# Nanobody design against a DOPA 4,5-dioxygenase family protein

The site on this DOPA 4,5-dioxygenase family protein from Pseudomonadota poses a mixed chemical problem. A helix sets charged side chains beside hydrophobic ones, and the following loop offers small residues, exposed backbone and an arginine. A binder has to cover the greasy parts without stranding polar groups away from water. All structures and binding effects described here are predicted by computation, not measured in experiments.

Target sequence: MPRRPENIYPRYHAHVYFGPATVEQARALRELAMVELASAASIGRFHEKLVGPHPHWSFQMAFGAESFEQVIGWLETKRAGLDVLVHGETGDDYADHTAHAMWLGNDAPLDLSGFTPKNA

Starting nanobody sequence: EVQLVESGGGLVQAGESLRLSCAASGSISDFDFMGWYRQPPGKQREGVAAIPDDDTAVYAESVKGRFAISKANAKNTVYLQMNSLRPEDTAVYYCKVQYDVDGYWGQGTQVTVSS

A model of the two together, with the target as the first chain:
Amino acid sequence: MPRRPENIYPRYHAHVYFGPATVEQARALRELAMVELASAASIGRFHEKLVGPHPHWSFQMAFGAESFEQVIGWLETKRAGLDVLVHGETGDDYADHTAHAMWLGNDAPLDLSGFTPKNA
Amino acid sequence: EVQLVESGGGLVQAGESLRLSCAASGSISDFDFMGWYRQPPGKQREGVAAIPDDDTAVYAESVKGRFAISKANAKNTVYLQMNSLRPEDTAVYYCKVQYDVDGYWGQGTQVTVSS
């Protein structure tokens, strides 16, 4: 079972995963978030391409611990089967995408090879 | 950094209209979305309308058909046309611009609708 979101970090990103077959569903979800969640979270760009460690197309939400229950509860009711990576924002990208990774729905293997260490 | 200034609020009677403006200082040409949010007396801030970079406006159910969001990119300005105003629309109205992971908020403008 993938690790479920727990509110033990000060800040979070959530990445809503989608692909060509679900792109319109994800677009509608992001549009709804711009009205319903943007008072509590930053809603990021809609990527119809692979970015960073993500093995699927995605868009991001950023939020603090004070908004965790609101954002996670909203995603549980509205994601309608889209998988979501939820991770802590601690300043350590490898840890944030491994030890601090949590999931709504199915997990997915992340591509950490695209993370060149920042001072390497 | 983006600074936002709302204007156009005021006191009106139920059924009347107001148009809010939100002028941004600085470039918003690459913003992800802009929106209007409101805080009714004694309540948390709630979403009213948003307009993303592809211009497909989204509205809260309580304002659909009465409010219209629009933007003028050349003026770095977003608007909220509020028609058929009701007392429950009374709130401080805030605009927000989302640029990547950063959100920028205005200071707010008061709208008061008396019956």

Residues are numbered sequentially along each chain, without an antibody numbering scheme. Each candidate is made from, and compared with, the incumbent, meaning the best design so far.

## 1. Y99F

Y99F removes a hydroxyl from CDR3, and predicted binding is essentially unchanged. The binder's Tyr99 only grazes the target's Arg45, and phenylalanine does the same, so the hydroxyl appears dispensable here. The starting design remains the incumbent.

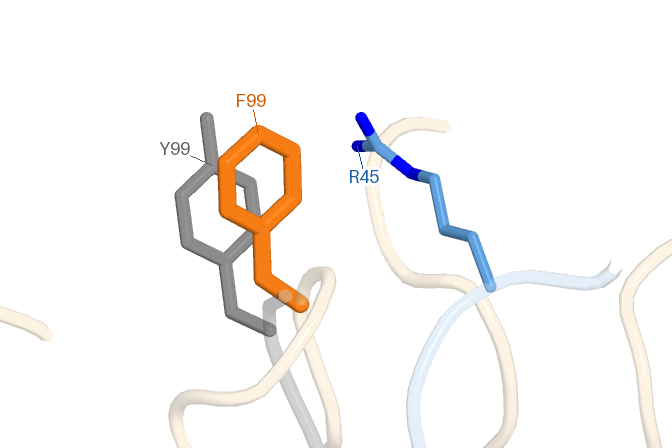
Y99F beside the target's Arg45, with the old side chain in gray, the new one in orange and target residues in blue. These views use one predicted model apiece and draw its polar contacts as dashes; only those that persist from model to model count as bonds in the text.

## 2. D32H

The CDR1 mutation D32H is predicted to weaken binding and is dropped. The binder's Asp32 lies against the target's Arg45 and forms a salt bridge with it. Histidine touches the target's Gly44 and Arg45 and hydrogen-bonds to the Ile43 backbone, but lacks the negative charge. New salt bridges, from the binder's Asp53 to the target's Arg30 and from Asp100 to Arg45, apparently do not compensate.

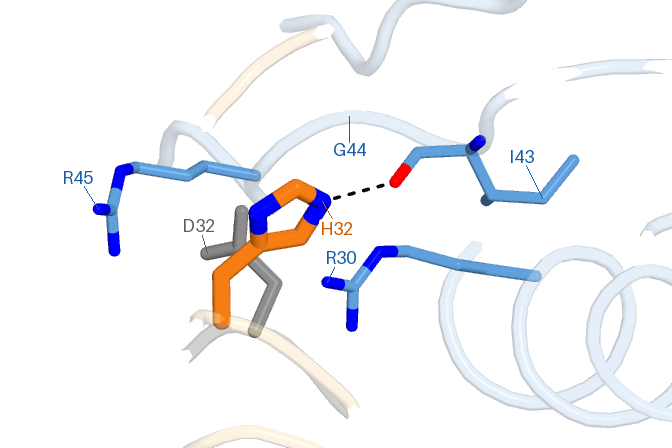
D32H with the target's Arg30, Ile43, Gly44 and Arg45.

## 3. Y99A

With Y99A in CDR3, the expected binding strength stays about level. Alanine gives up the tyrosine's faint touch on the target's Arg45 and has no steady contact of its own, suggesting that the ring contributes little in this design. The incumbent stands.

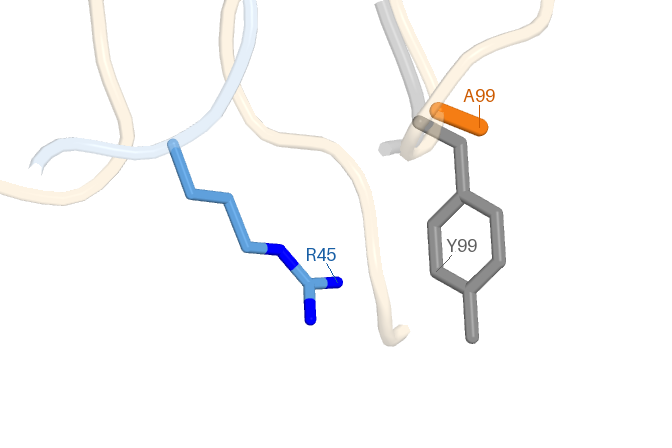
Y99A near the target's Arg45.

## 4. V58G

The candidate carrying V58G, in CDR2, is expected to be a much weaker binder and is discarded. The binder's Val58 rests on Glu31 and Val35 of the target helix, whereas glycine merely skims these and Met34. Losses extend to CDR3, where Gln98 leaves the target's Ile43 and Val101 loses its backbone hydrogen bond to Ser42. The valine probably both covers nonpolar surface and helps seat the whole nanobody.

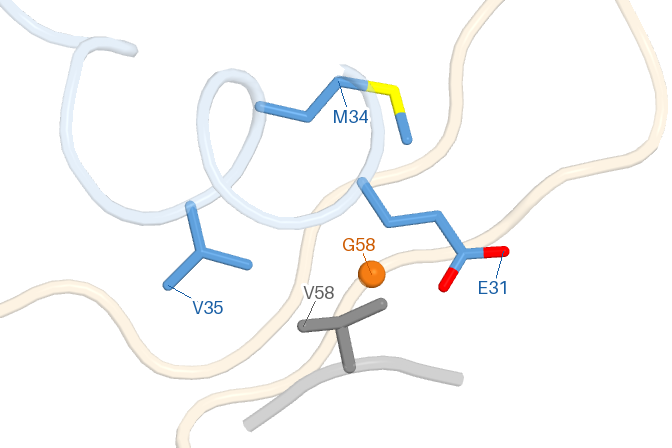
V58G with the target's Glu31, Met34 and Val35.

## 5. K96F

K96F, at the base of CDR3, is predicted to weaken binding. The binder's Lys96 hydrogen-bonds to the backbone of the target's Ala38 and Ala41, while phenylalanine only leans on Ala38. Exposed loop carbonyls suit a lysine's ammonium group, and a ring with no donor likely leaves them unsatisfied. The binder's Ala50 also loses contact with the target's Met34. Lysine is retained.

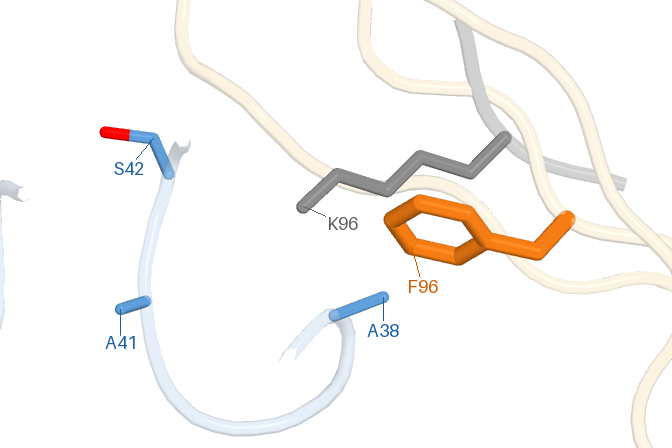
K96F with the target's Ala38, Ala41 and Ser42.

## 6. P52Q

P52Q in CDR2 is predicted to strengthen binding. The binder's Pro52 sits against the target's Met34; glutamine preserves that contact and adds a hydrogen bond to Glu31. Its methylenes can cover the methionine while its amide reaches the carboxylate, a plausible match for this half-greasy, half-charged helix. The binder's Asp100 also settles against the target's Arg45. This candidate becomes the incumbent.

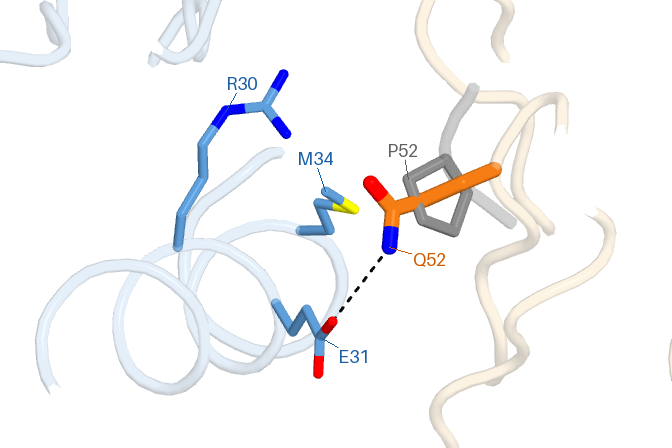
P52Q with the target's Arg30, Glu31 and Met34.

## 7. V101Y

Introducing V101Y into CDR3 makes little difference to predicted binding. The binder's Val101 has a backbone hydrogen bond to the target's Ser42, which tyrosine reduces to a glancing contact. Charges also change partners: the binder's Asp32 moves from the target's Arg45 to Arg30, and Asp100 pairs with Arg45 instead. Gains and losses may cancel, and the mutation is not kept.

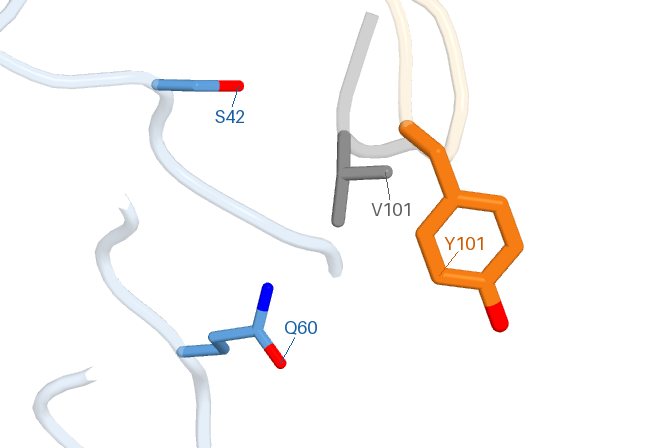
V101Y with the target's Ser42 and Gln60.

## 8. F33I

F33I, in CDR1, gives what is expected to be a weaker binder. The binder's Phe33 spans the target's Met34, Ala38 and Ile43, linking helix and loop, but isoleucine reaches only Met34. The binder's framework Tyr37 also loses its hydrogen bond to the Met34 backbone. Although CDR3 picks up hydrogen bonds, they do not seem to replace the ring's broad coverage. Phenylalanine stays.

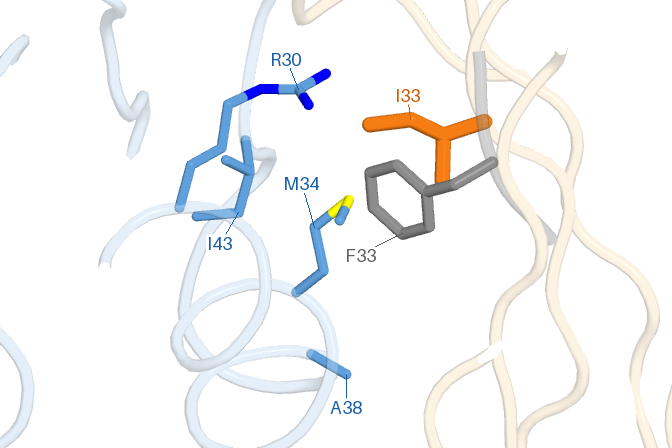
F33I with the target's Arg30, Met34, Ala38 and Ile43.

## 9. Y99S

The CDR3 mutation Y99S is predicted neither to strengthen nor to weaken binding appreciably, and is set aside. Serine loses the tyrosine's marginal contact with the target's Arg45. The binder's Asp30 takes over the salt bridge to that arginine as Asp32 turns to the target's Arg30, which suggests that these charge pairings can be exchanged.

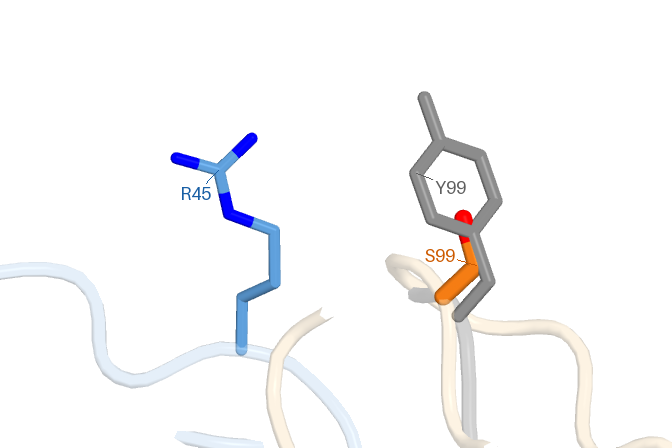
Y99S near the target's Arg45.

## 10. Y99H

Y99H in CDR3 is expected to bind about as well as the incumbent, which stays. Like tyrosine, histidine just brushes the target's Arg45, so the smaller, more polar ring finds no real partner. An added contact between the binder's Tyr37 and the target's Ser39 brings no evident benefit.

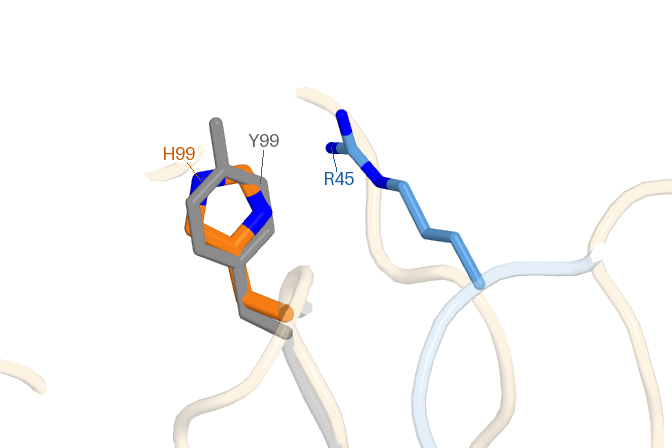
Y99H beside the target's Arg45.

## 11. T56N

For T56N in CDR2, predicted binding holds steady. The binder's Thr56 scarcely meets the target's Glu31, while asparagine hydrogen-bonds to it. The bond may do little more than replace one with water, especially as the incumbent's Gln52 already engages this glutamate. The mutation is not carried forward.

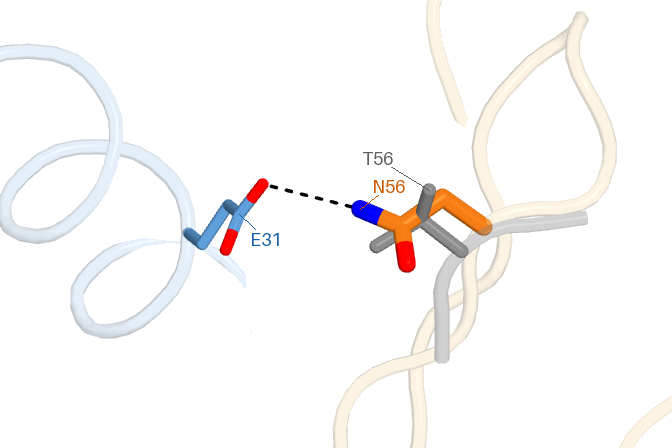
T56N with the target's Glu31.

## 12. Y99F

Y99F, now tested in the CDR3 of the design carrying P52Q, again leaves predicted binding about the same. Where tyrosine grazes the target's Arg45, phenylalanine has no lasting contact, and the binder's neighbouring Asp100 gains a hydrogen bond to the arginine's backbone. Neither shift appears to matter much, and the incumbent is unchanged.

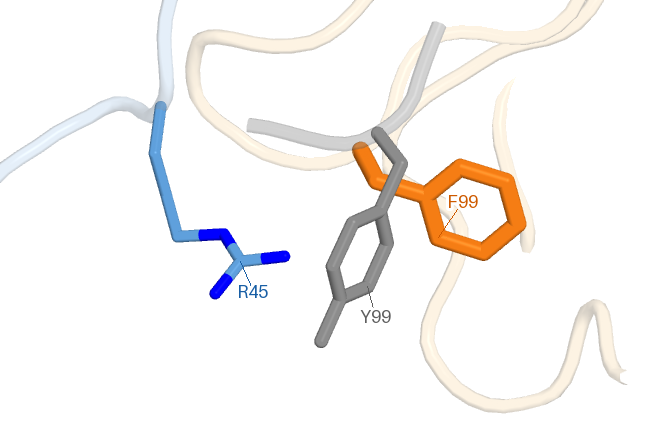
Y99F near the target's Arg45.

## 13. V101L

The candidate with V101L in CDR3 is expected to be a stronger binder. Leucine keeps the valine's backbone hydrogen bond to the target's Ser42 and adds side-chain contact with Ser42 and with Gln60 and Ala62 on a target strand. It seems long enough to reach this surface yet, unlike tyrosine, compact enough to leave the backbone in place. The binder's Tyr37 also meets the target's Ser39. V101L joins P52Q in the new incumbent.

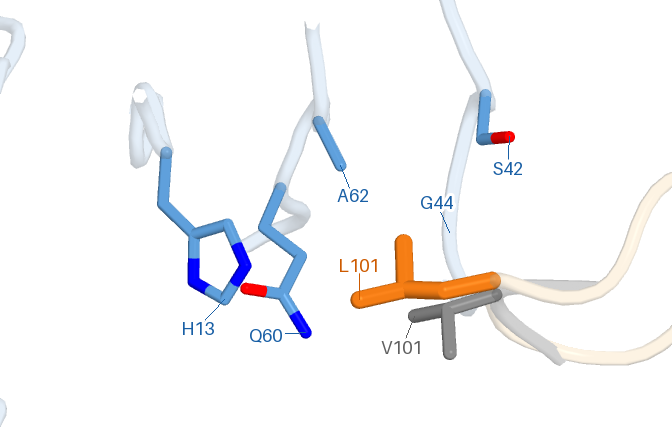
V101L with the target's His13, Ser42, Gly44, Gln60 and Ala62.

## 14. S29F

S29F in CDR1 has no notable effect on predicted binding. Neither serine nor phenylalanine makes steady contact with the target, so the extra hydrophobic surface presumably has nothing to bury itself against. Serine is kept.

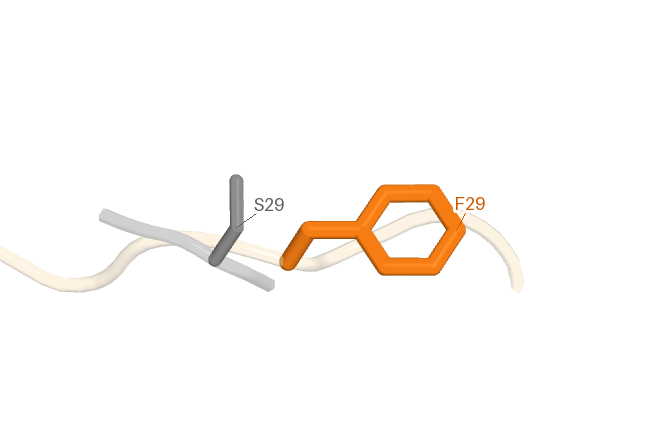
S29F, with no target residue close enough to be drawn.

## 15. F33L

F33L in CDR1 is predicted to weaken binding severely and is rejected. Like isoleucine, leucine holds on to the target's Met34 but loses the phenylalanine's contacts with Ala38 and Ile43. The binder's Ala50 also parts from Met34, and its Lys96 loses the hydrogen bond to the target's Ala41 backbone. Hydrophobicity alone appears insufficient without the ring's reach and flat shape.

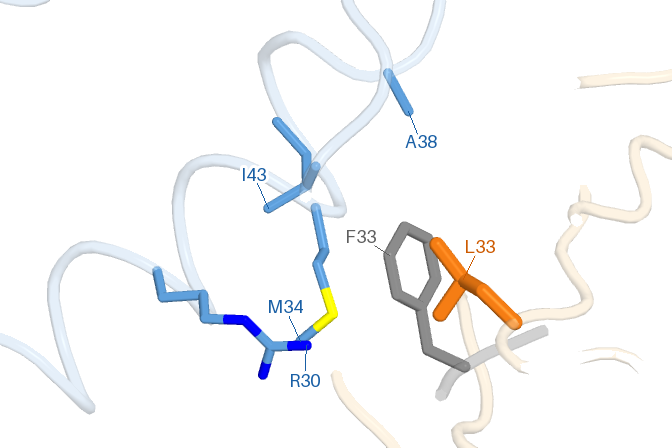
F33L with the target's Arg30, Met34, Ala38 and Ile43.

## 16. D30Y

With D30Y in CDR1, the candidate is expected to be neither clearly stronger nor weaker, and it is not adopted. The binder's Asp30 has no steady target contact, and tyrosine only skims the target's Arg45. The binder's Tyr99, which in this incumbent lies against that arginine and hydrogen-bonds to it, loses both interactions, apparently at little cost.

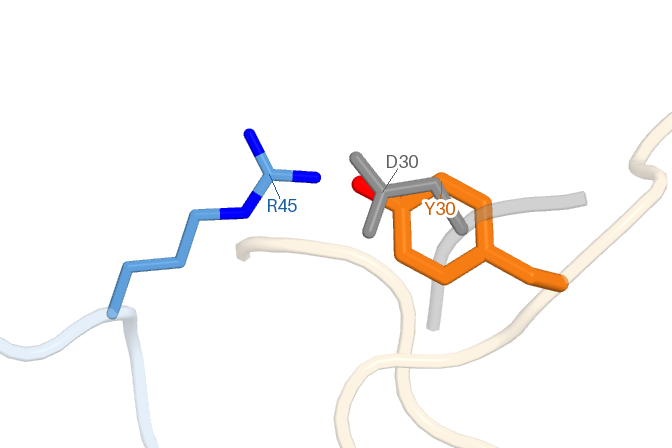
D30Y beside the target's Arg45.

## The resulting design

The best design overall combines P52Q and V101L. It is expected to be a much stronger binder than the starting nanobody, and its interface is predicted with confidence.

Final sequence: EVQLVESGGGLVQAGESLRLSCAASGSISDFDFMGWYRQPPGKQREGVAAIQDDDTAVYAESVKGRFAISKANAKNTVYLQMNSLRPEDTAVYYCKVQYDLDGYWGQGTQVTVSS

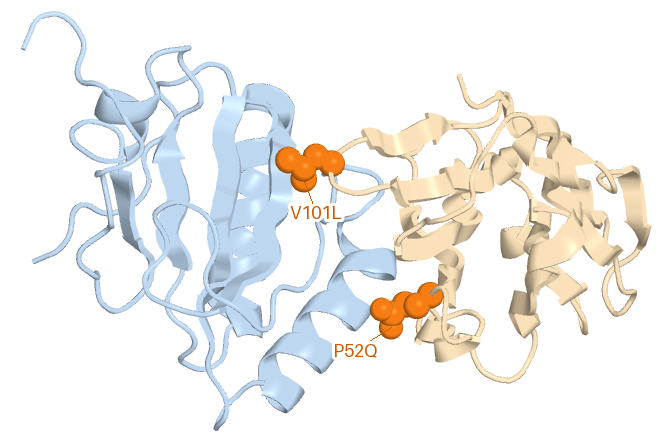
The whole final complex, with the target in pale blue, the binder in pale orange and side chains that differ from the start as orange spheres.

## What this target wants from a binder

Along the helix, the predictions favor well-fitted nonpolar cover with a polar edge. The binder needs a broad aromatic ring at position 33 to span the target's Met34, Ala38 and Ile43, and a hydrophobic side chain such as Val58 against Glu31 and Val35. Glutamine suits binder position 52, covering Met34 and, in the final model, hydrogen-bonding to both Arg30 and Glu31 of the target.

Along the loop, they favor a donor such as the binder's Lys96 for the target's Ala38 and Ala41 backbone, and an acid at binder position 32 near the target's arginines. Leucine at binder position 101 extends the interface to the target's Gln60 and Ala62 while keeping the bond to Ser42. The framework residues Tyr37, Arg45 and Trp105 also meet the target's Ser39, though none is tested by mutation.

The predictions argue most strongly against replacing the binder's Phe33 with a branched aliphatic residue or stripping Val58 to glycine, and also against trading away the donor at 96 or the charge at 32. The substitutions tried at binder positions 29, 30, 56 and 99 bring no predicted gain, so added bulk or an extra hydrogen bond at the rim should not be assumed to help.